# Substitutions in a minibinder against rubrerythrin

The surface of rubrerythrin that this binder covers combines helices, bearing aromatic and charged side chains, with a loop rich in glycine and proline. The binder is a helical miniprotein of 85 residues.

Target sequence: MDEQDFRAAARDLSRLDHLDVPELEVVYKLERTSGFFYFQLADSLRNEEAAELLRRNGRGEWGHASRMQQALTIKLGCPYEPSADLEGGYPLGPPPPVDAALLAAIARGERAGDADYQRWAGTEPDPNVARLLRINGREDSQHADRVARVSALLDADM

Starting binder: MEELFEEYLEFLEELEKKASPELRRRLRRMLKEVQIPQYRYFQSKVKEAREAGASEEKIKKIEDRFKQFVEEFKEYFRRLVEEDQ

Predicted structure:
């Protein structure tokens, strides 16, 4: 299943302490995918306030991808242009139902992503690349907080 | 693949005729933001495989995944339109 490629890539990266160029490209692709996933979830909701919170997260994930493009530019010493394959992300099927279990899993994944980014930053010798990684990580925890707000909004609609 | 995606776009056009204005907006947004980029992903995977000399079996697997992708979205959007009515 295409979602398994997304999950497998994230799992493989989580086992690493350091990211070189190929791994940064995978992180770029994962962040593009995460953005698509958030937009897809938002599009599936009738609650417009909850949908907008998910869209903020989606835009944030594409911001993380942009910072990975910046990190790649620094590491390569020249402007980096992502391929169409990377920009398109991993394929996603239709959105799952947005319920409490899904939102909790998303929030846990975002906090795990923060921990991963901080760990990767800790081994990164270039201070500018390390800073970009740490910003992405902190924003992942902010995304988790917004997902909790979505869960509260959807519970109130019940 | 191109023919299958064109058939999918025609499916969406017909489905939109049955959809409320709100649902039409959601269908169009998901097409633009998710499905067109993901179609381009599959196009690039087939192109890469052919350039690398991949077997017909490997290319067929990629095309079958794209067919499954299209069929899953058709079913999802049919259900959304039915629920909207």
């Amino acid at each position: 299943m295409d979602e398994q490629d997304f999950r497998a890539a994230a799992r493989d990266l989580s086992r690493l302490d350091h990211l070189d160029v190929p791994e940064l490209e995978v992180v770029y692709k994962l962040e593009r995918t995460s953005g698509f996933f958030y937009f897809q979830l938002a599009d599936s909701l009738r609650n417009e306030e909850a949908a907008e919170l998910l869209r903020r997260n989606g835009r944030g994930e594409w911001g993380h991808a942009s910072r990975m493009q910046q990190a790649l530019t620094i590491k390569l010493g020249c402007p980096y242009e992502p391929s169409a394959d990377l920009e398109g992300g991993y394929p996603l099927g239709p959105p799952p139902p947005v319920d409490a279990a899904l939102l909790a899993a998303i929030a846990r994944g975002e906090r795990a992503g923060d921990a991963d980014y901080q760990r990767w930053a800790g081994t990164e010798p270039d201070p500018n690349v390390a800073r970009l990684l740490r910003i992405n990580g902190r924003e992942d925890s902010q995304h988790a907080d917004r997902v909790a707000r979505v869960s509260a909004l959807l519970d109130a609609d019940m | 693949m191109e023919e299958l995606f064109e058939e999918y776009l025609e499916f969406l056009e017909e489905l939109e005729k049955k959809a409320s204005p709100e649902l039409r907006r959601r269908l169009r947004r998901m097409l633009k933001e998710v499905q067109i980029p993901q179609y381009r992903y599959f196009q690039s995977k087939v192109k890469e495989a052919r350039e690398a000399g991949a077997s017909e079996e490997k290319i067929k697997k990629i095309e079958d995944r794209f067919k499954q992708f299209v069929e899953e979205f058709k079913e999802y959007f049919r259900r959304l339109v039915e629920e909207d009515q």

All structures and effects on binding described here are computed predictions, not laboratory measurements. Each design modifies the incumbent, the best binder so far, and is compared with it. Target residues are always identified as such, and all others belong to the binder.

1. What does R29Y, in helix 2, do for the starting binder? It is predicted to impair binding and is dropped. An aromatic ring replaces a flexible, positively charged side chain, but neither version can be placed reliably on the target, so no contact explains the loss.

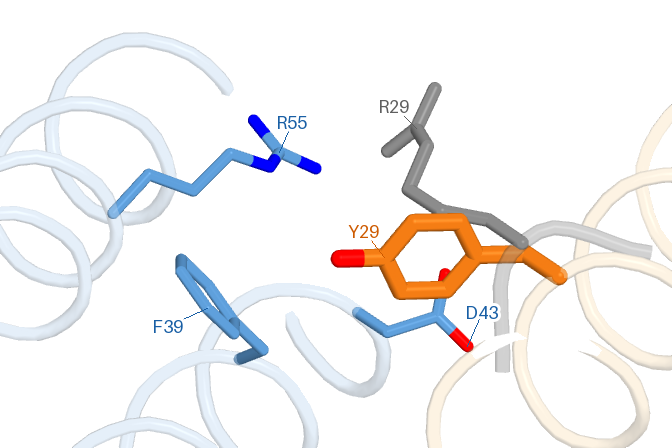
R29Y is shown with the old side chain gray, the new one orange, and target F39, D43 and R55 blue. The close-ups each come from a single predicted structure, whose polar contacts are dashed; the discussion ignores those that don't recur across predictions.

2. Does reversing a charge on helix 2 with E48K matter? The design scores about level with the incumbent, which stays. The binder's placement is uncertain with either charge, so this says little about local electrostatics.

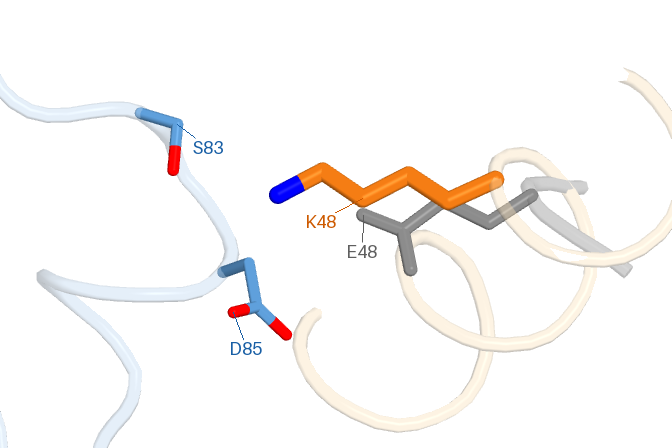
E48K is shown with target S83 and D85.

3. What follows when P37A removes a proline from helix 2? Predicted binding hardly changes, and P37 stays. Alanine generally suits a helix better, and here it rests against target F36 where the proline had no dependable placement, yet that brings no clear advantage.

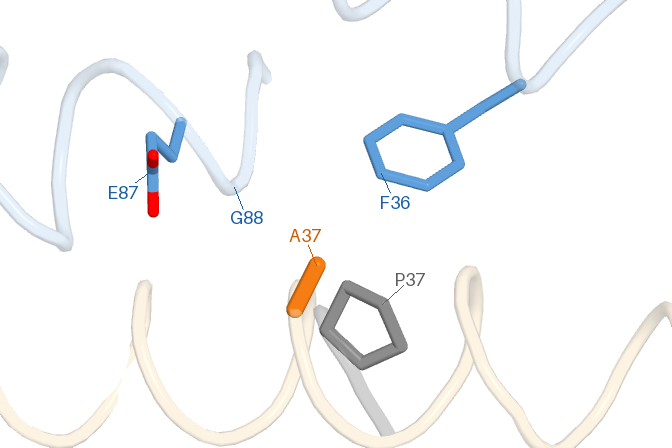
P37A is shown with target F36, E87 and G88.

4. How does R29M fare? The calculation has no real preference, so R29 remains. Methionine keeps arginine's flexibility without its charge, which may be why it is tolerated better than tyrosine, but there is no trustworthy interface to check this against.

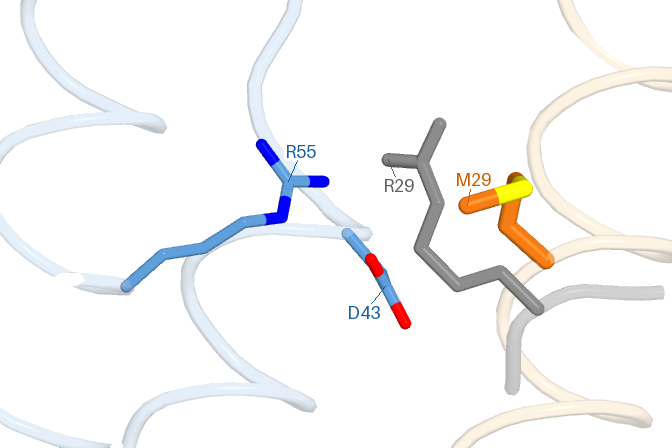
R29M is shown with target D43 and R55.

5. Does Y76F, which removes a hydroxyl from helix 3, make a difference? It scores much like the incumbent and is not kept. With neither version settling convincingly on the target, the hydroxyl's role remains open.

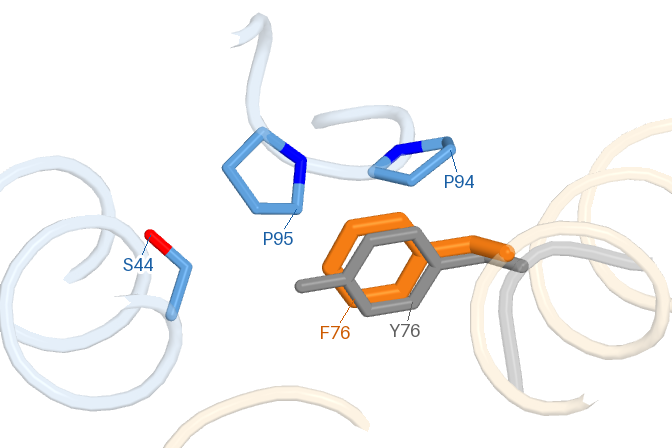
Y76F is shown with target S44, P94 and P95.

6. What happens when Y41Q exchanges a ring for an amide in helix 2? The design is predicted to bind better and becomes the incumbent. The previously uncertain complex now has a defined arrangement, with Q41 hydrogen bonding to target D85 and the backbone of target G89 while lying against target G88. A slender side chain plausibly fits well where glycines leave the main chain accessible.

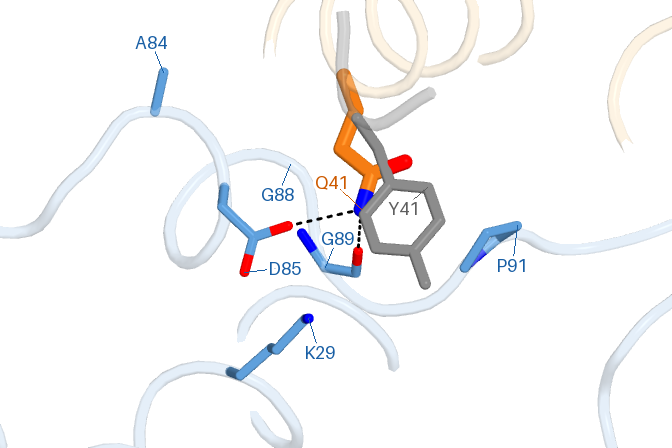
Y41Q is shown with target D85, G88, G89 and P91.

7. What is the effect of M30L/S44D, both in helix 2? The pair is expected to hurt binding and is discarded. M30 touches target Q40, D43 and P95, whereas the shorter, branched leucine reaches only target Q40. Binder S44 grazes target A84 and D85, and aspartate keeps only the first of these. P37 also loses target F36. Reduced packing or an acid near target D85 could be responsible.

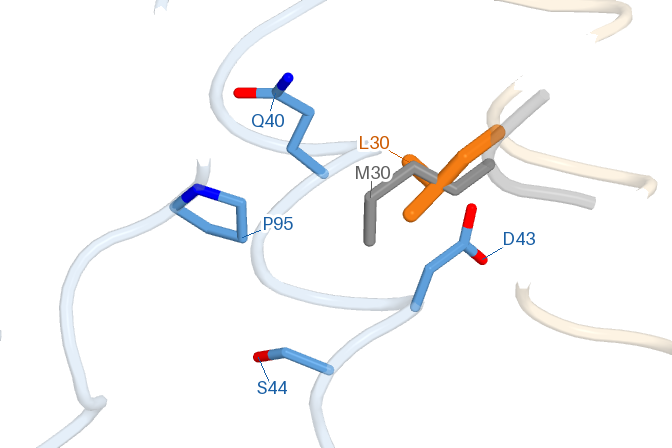
M30L is shown with target Q40, D43 and P95.

8. How do two lysines in helix 2, E22K/R26K, compare with the incumbent? They score below it and are set aside. E22 sits near the similarly charged target E48, while R26 hydrogen bonds to the backbone of target D43 and S44. With the lysines, the binder's placement becomes unreliable again. Losing arginine's multiple hydrogen bond donors may outweigh any relief of repulsion, though neither substitution is tested alone.

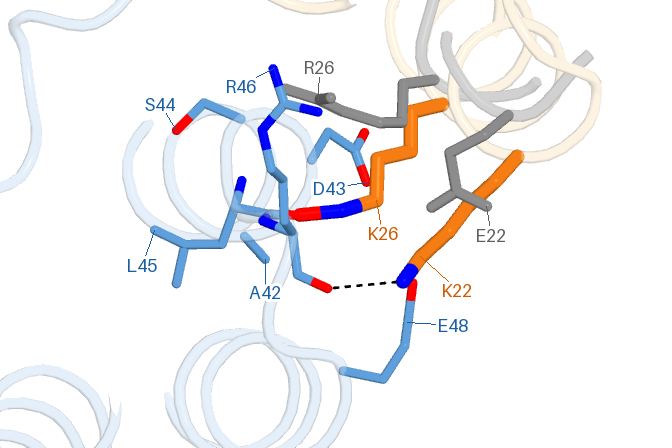
E22K/R26K is shown with target D43, S44, R46 and E48.

9. What comes of enlarging two side chains with S44Y/F69W? The design is predicted to bind far better, and both substitutions carry forward. In helix 2, Y44 packs against target A84 and D85, which serine only brushed. In helix 3, F69 scarcely reached target L92, but W69 hydrogen bonds to its backbone, using a ring NH that phenylalanine lacks. V34 also gains target F36. Either substitution, or both, could supply the gain.

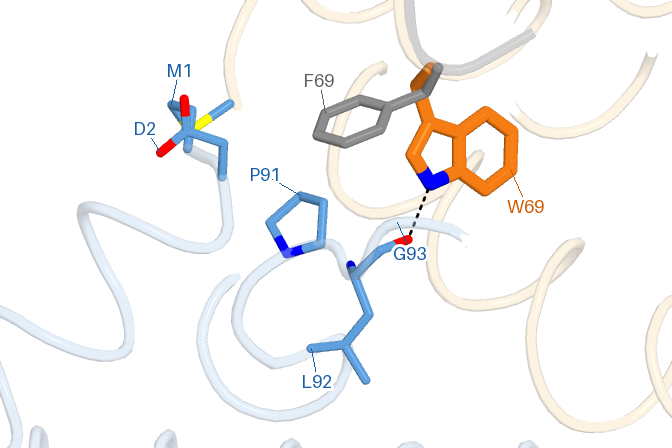
F69W is shown with target P91, L92 and G93.

10. Where does E33N/Y76F stand? It scores far below the incumbent and is rejected. In helix 2, N33 escapes the repulsion between E33 and target D43 but only skims target F36 and W62. F76 packs against target P94 and P95 as tyrosine did, while Q41 loses its packing against target D85. These contacts do not readily explain so large a drop, and the earlier neutral Y76F result, obtained without a defined interface, cannot clear that substitution.

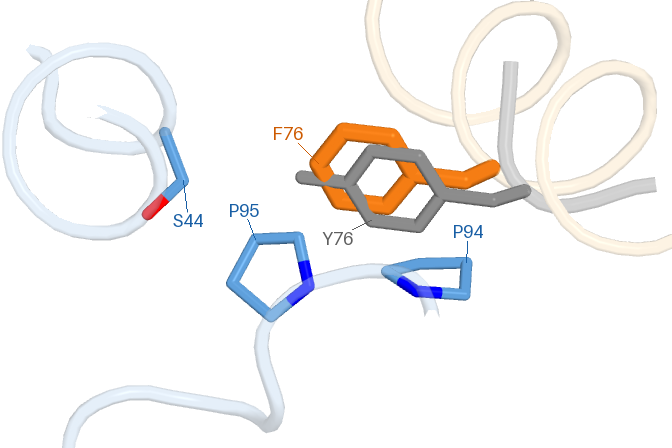
Y76F is shown with target S44, P94 and P95.

11. What does another tryptophan in helix 3, F73W, do? It is disfavored by the calculation, so F73 stays. Phenylalanine lies against target G93 and P94. Tryptophan keeps both, adds target P95 and hydrogen bonds to the backbone of target L92. The contacts leave the result unexplained, a reminder that touching more of the target need not mean fitting better.

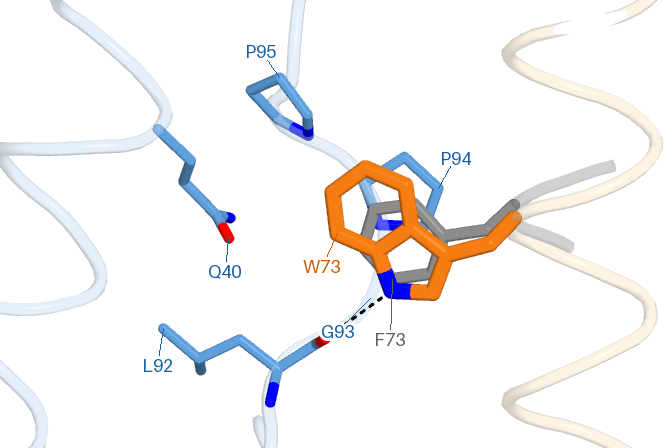
F73W is shown with target L92, G93, P94 and P95.

12. What if Q41Y restores the starting tyrosine? Predicted binding is about the same, and Q41 is retained. The ring gives up target D85 and P91, keeps target G88, and picks up target F36, A84 and E87, perhaps an even trade. Since glutamine beat tyrosine in design 6, the preference here seems to depend on the rest of the binder.

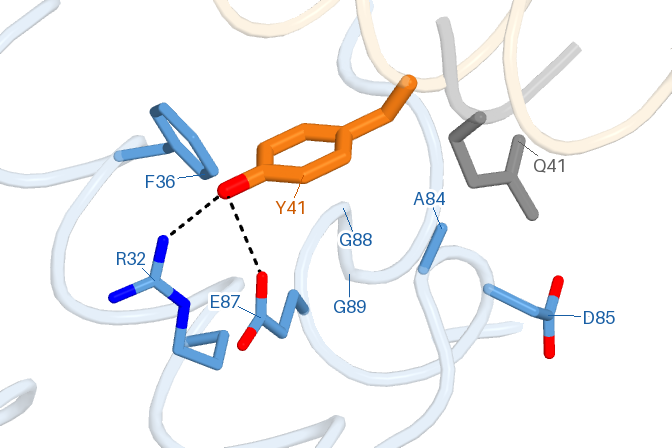
Q41Y is shown with target F36, A84, D85, E87 and G88.

13. How does E33I/Y44S fare? It is predicted to improve binding and becomes the incumbent. E33 held a negative charge near target D43, whereas I33 packs against target F39 and W62. The restored S44 again only brushes target A84 and D85. Replacing repulsion with hydrophobic contact is the likelier source of the gain, although the paired change prevents firm credit.

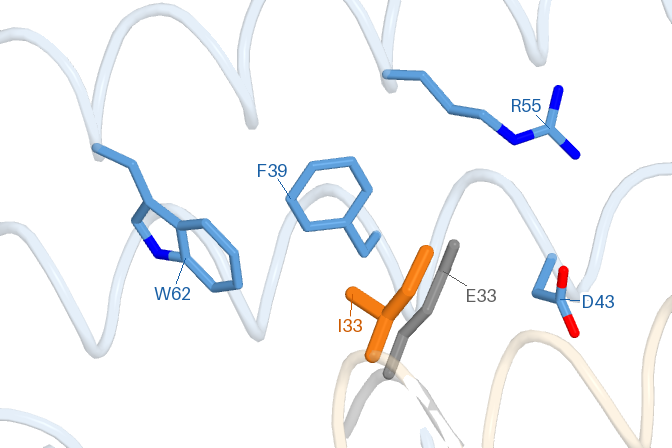
E33I is shown with target F39, D43 and W62.

14. Does R40E/F42I, in helix 2, shift the balance? The calculation rates it about equal, leaving the incumbent in place. R40 has only a glancing contact with target A84, and glutamate has no lasting partner. I42 preserves phenylalanine's contact with target P91 and adds target M1. Position 40 appears peripheral, and position 42 may not need a ring.

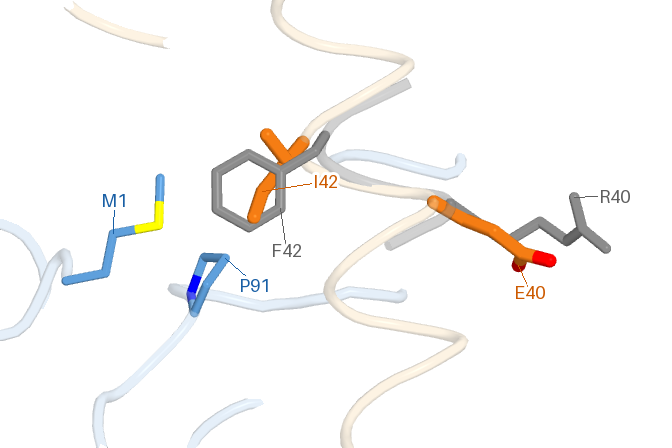
R40E/F42I is shown with target M1 and P91.

15. What results from E22R/Q41Y? The design is predicted to bind far worse and is dropped. R22 removes the like-charge pairing with target E48 but makes only faint contact with target L45. Y41 keeps target P91 while losing glutamine's hydrogen bonds to target D85 and G89 and its packing against target D85 and G88. That loss may matter, but Q41Y was neutral in design 12, so R22 or the changed background could contribute.

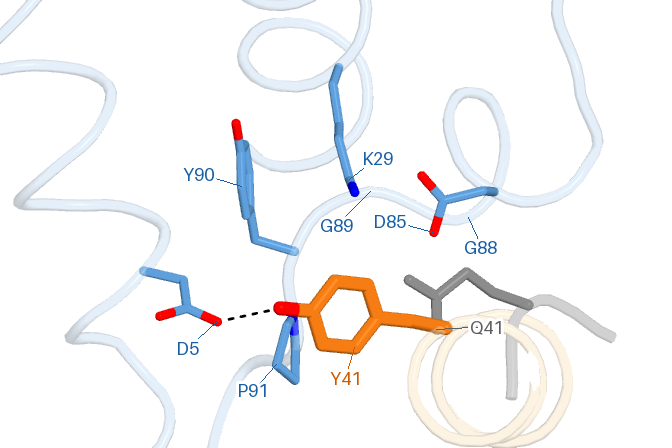
Q41Y is shown with target D85, G88, G89 and P91.

16. And what of Q41M? It is favored by the calculation and carried forward. Methionine gives up glutamine's hydrogen bonds but still lies along target D85, G88 and P91. Meanwhile Q38 gains hydrogen bonds to the backbone of target G88 and Y90, and R26 forms a salt bridge with target D43. A flexible nonpolar chain may fill this space without the cost of burying an amide.

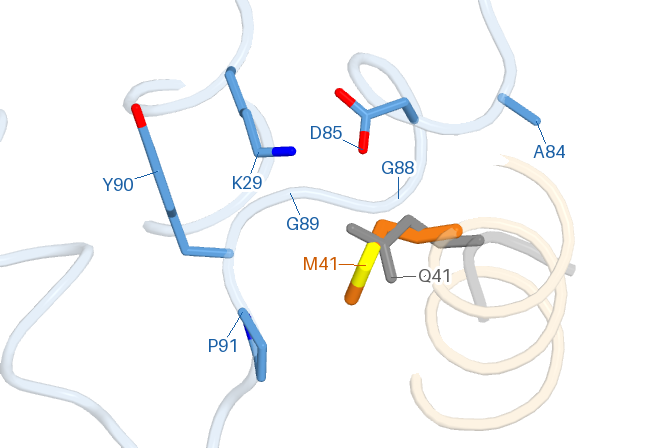
Q41M is shown with target D85, G88, Y90 and P91.

17. What does reshaping two hydrophobic residues with M30I/I33W achieve? Predicted binding is essentially unchanged, and the incumbent stays. I30 adds target F39 and D43 to methionine's contact with target Q40, while position 33 moves from target F39 to target W62. Salt bridges from R26 to target D43 and from R65 to target D2 disappear, possibly cancelling the extra packing.

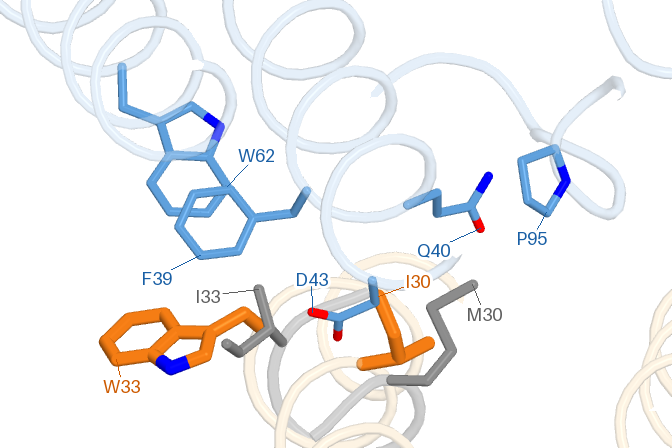
M30I/I33W is shown with target F39, Q40, D43 and W62.

18. How does I33W/Q38Y compare? It is expected to hurt binding severely and is rejected. W33 loses isoleucine's packing against target F39 and merely grazes target F36. Y38 touches target F36 and P91 but forfeits glutamine's hydrogen bonds to the backbone of target G88, Y90 and L92. Because W33 was tolerated alongside I30, suspicion falls on the lost amide, though W33 also sits differently here.

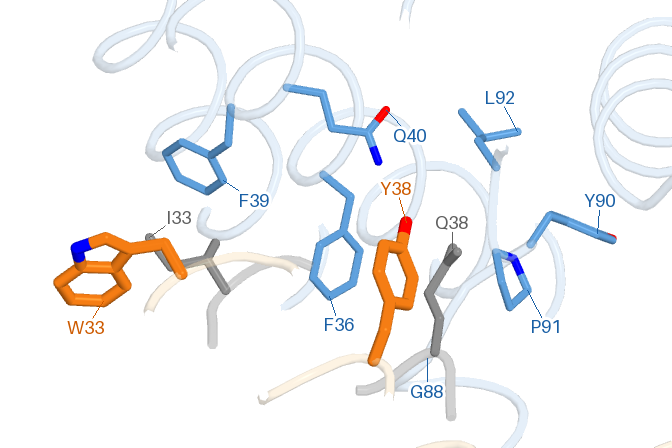
I33W/Q38Y is shown with target F36, F39, G88, Y90, P91 and L92.

The best binder overall is design 16, which differs from the start by E33I/Y41M/F69W. It is predicted to bind far better than the starting binder, with a confidently modelled interface.

Final binder: MEELFEEYLEFLEELEKKASPELRRRLRRMLKIVQIPQYRMFQSKVKEAREAGASEEKIKKIEDRFKQWVEEFKEYFRRLVEEDQ

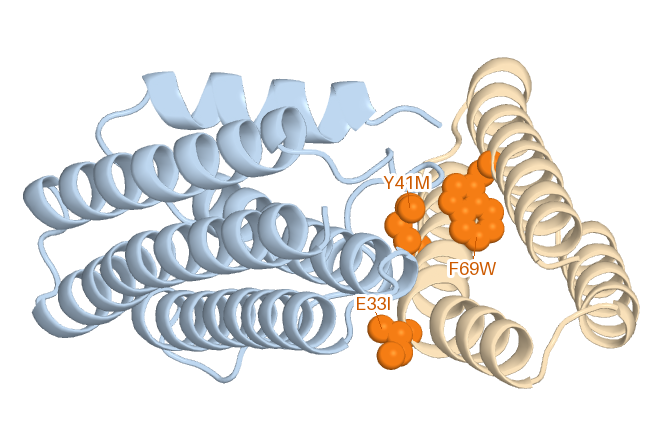
The final complex is shown with the target pale blue, the binder pale orange, and the side chains of E33I/Y41M/F69W as orange spheres.

Along the target's loop, the predictions favor hydrogen bonds to exposed backbone, supplied by the amide of Q38 and the indole of W69. Nonpolar packing surrounds these bonds, with a flexible M41 and a hydrophobic residue at 42 against target P91, and F73 and Y76 around target P94.

On the target's helical face, the favored binder places I33 against target F39, V34 and P37 against target F36, and M30 against target Q40, while R26 and R29 pair with target D43. Elsewhere, R65 meets the acidic target D2 and D5, and a small serine suffices at binder position 44.

The predictions argue against tryptophan at 73 and, in the starting background, tyrosine at 29. Less certainly, because the evidence comes from paired substitutions, they discourage replacing R26 or Q38, putting glutamate or asparagine at 33, and combining leucine at 30 with aspartate at 44.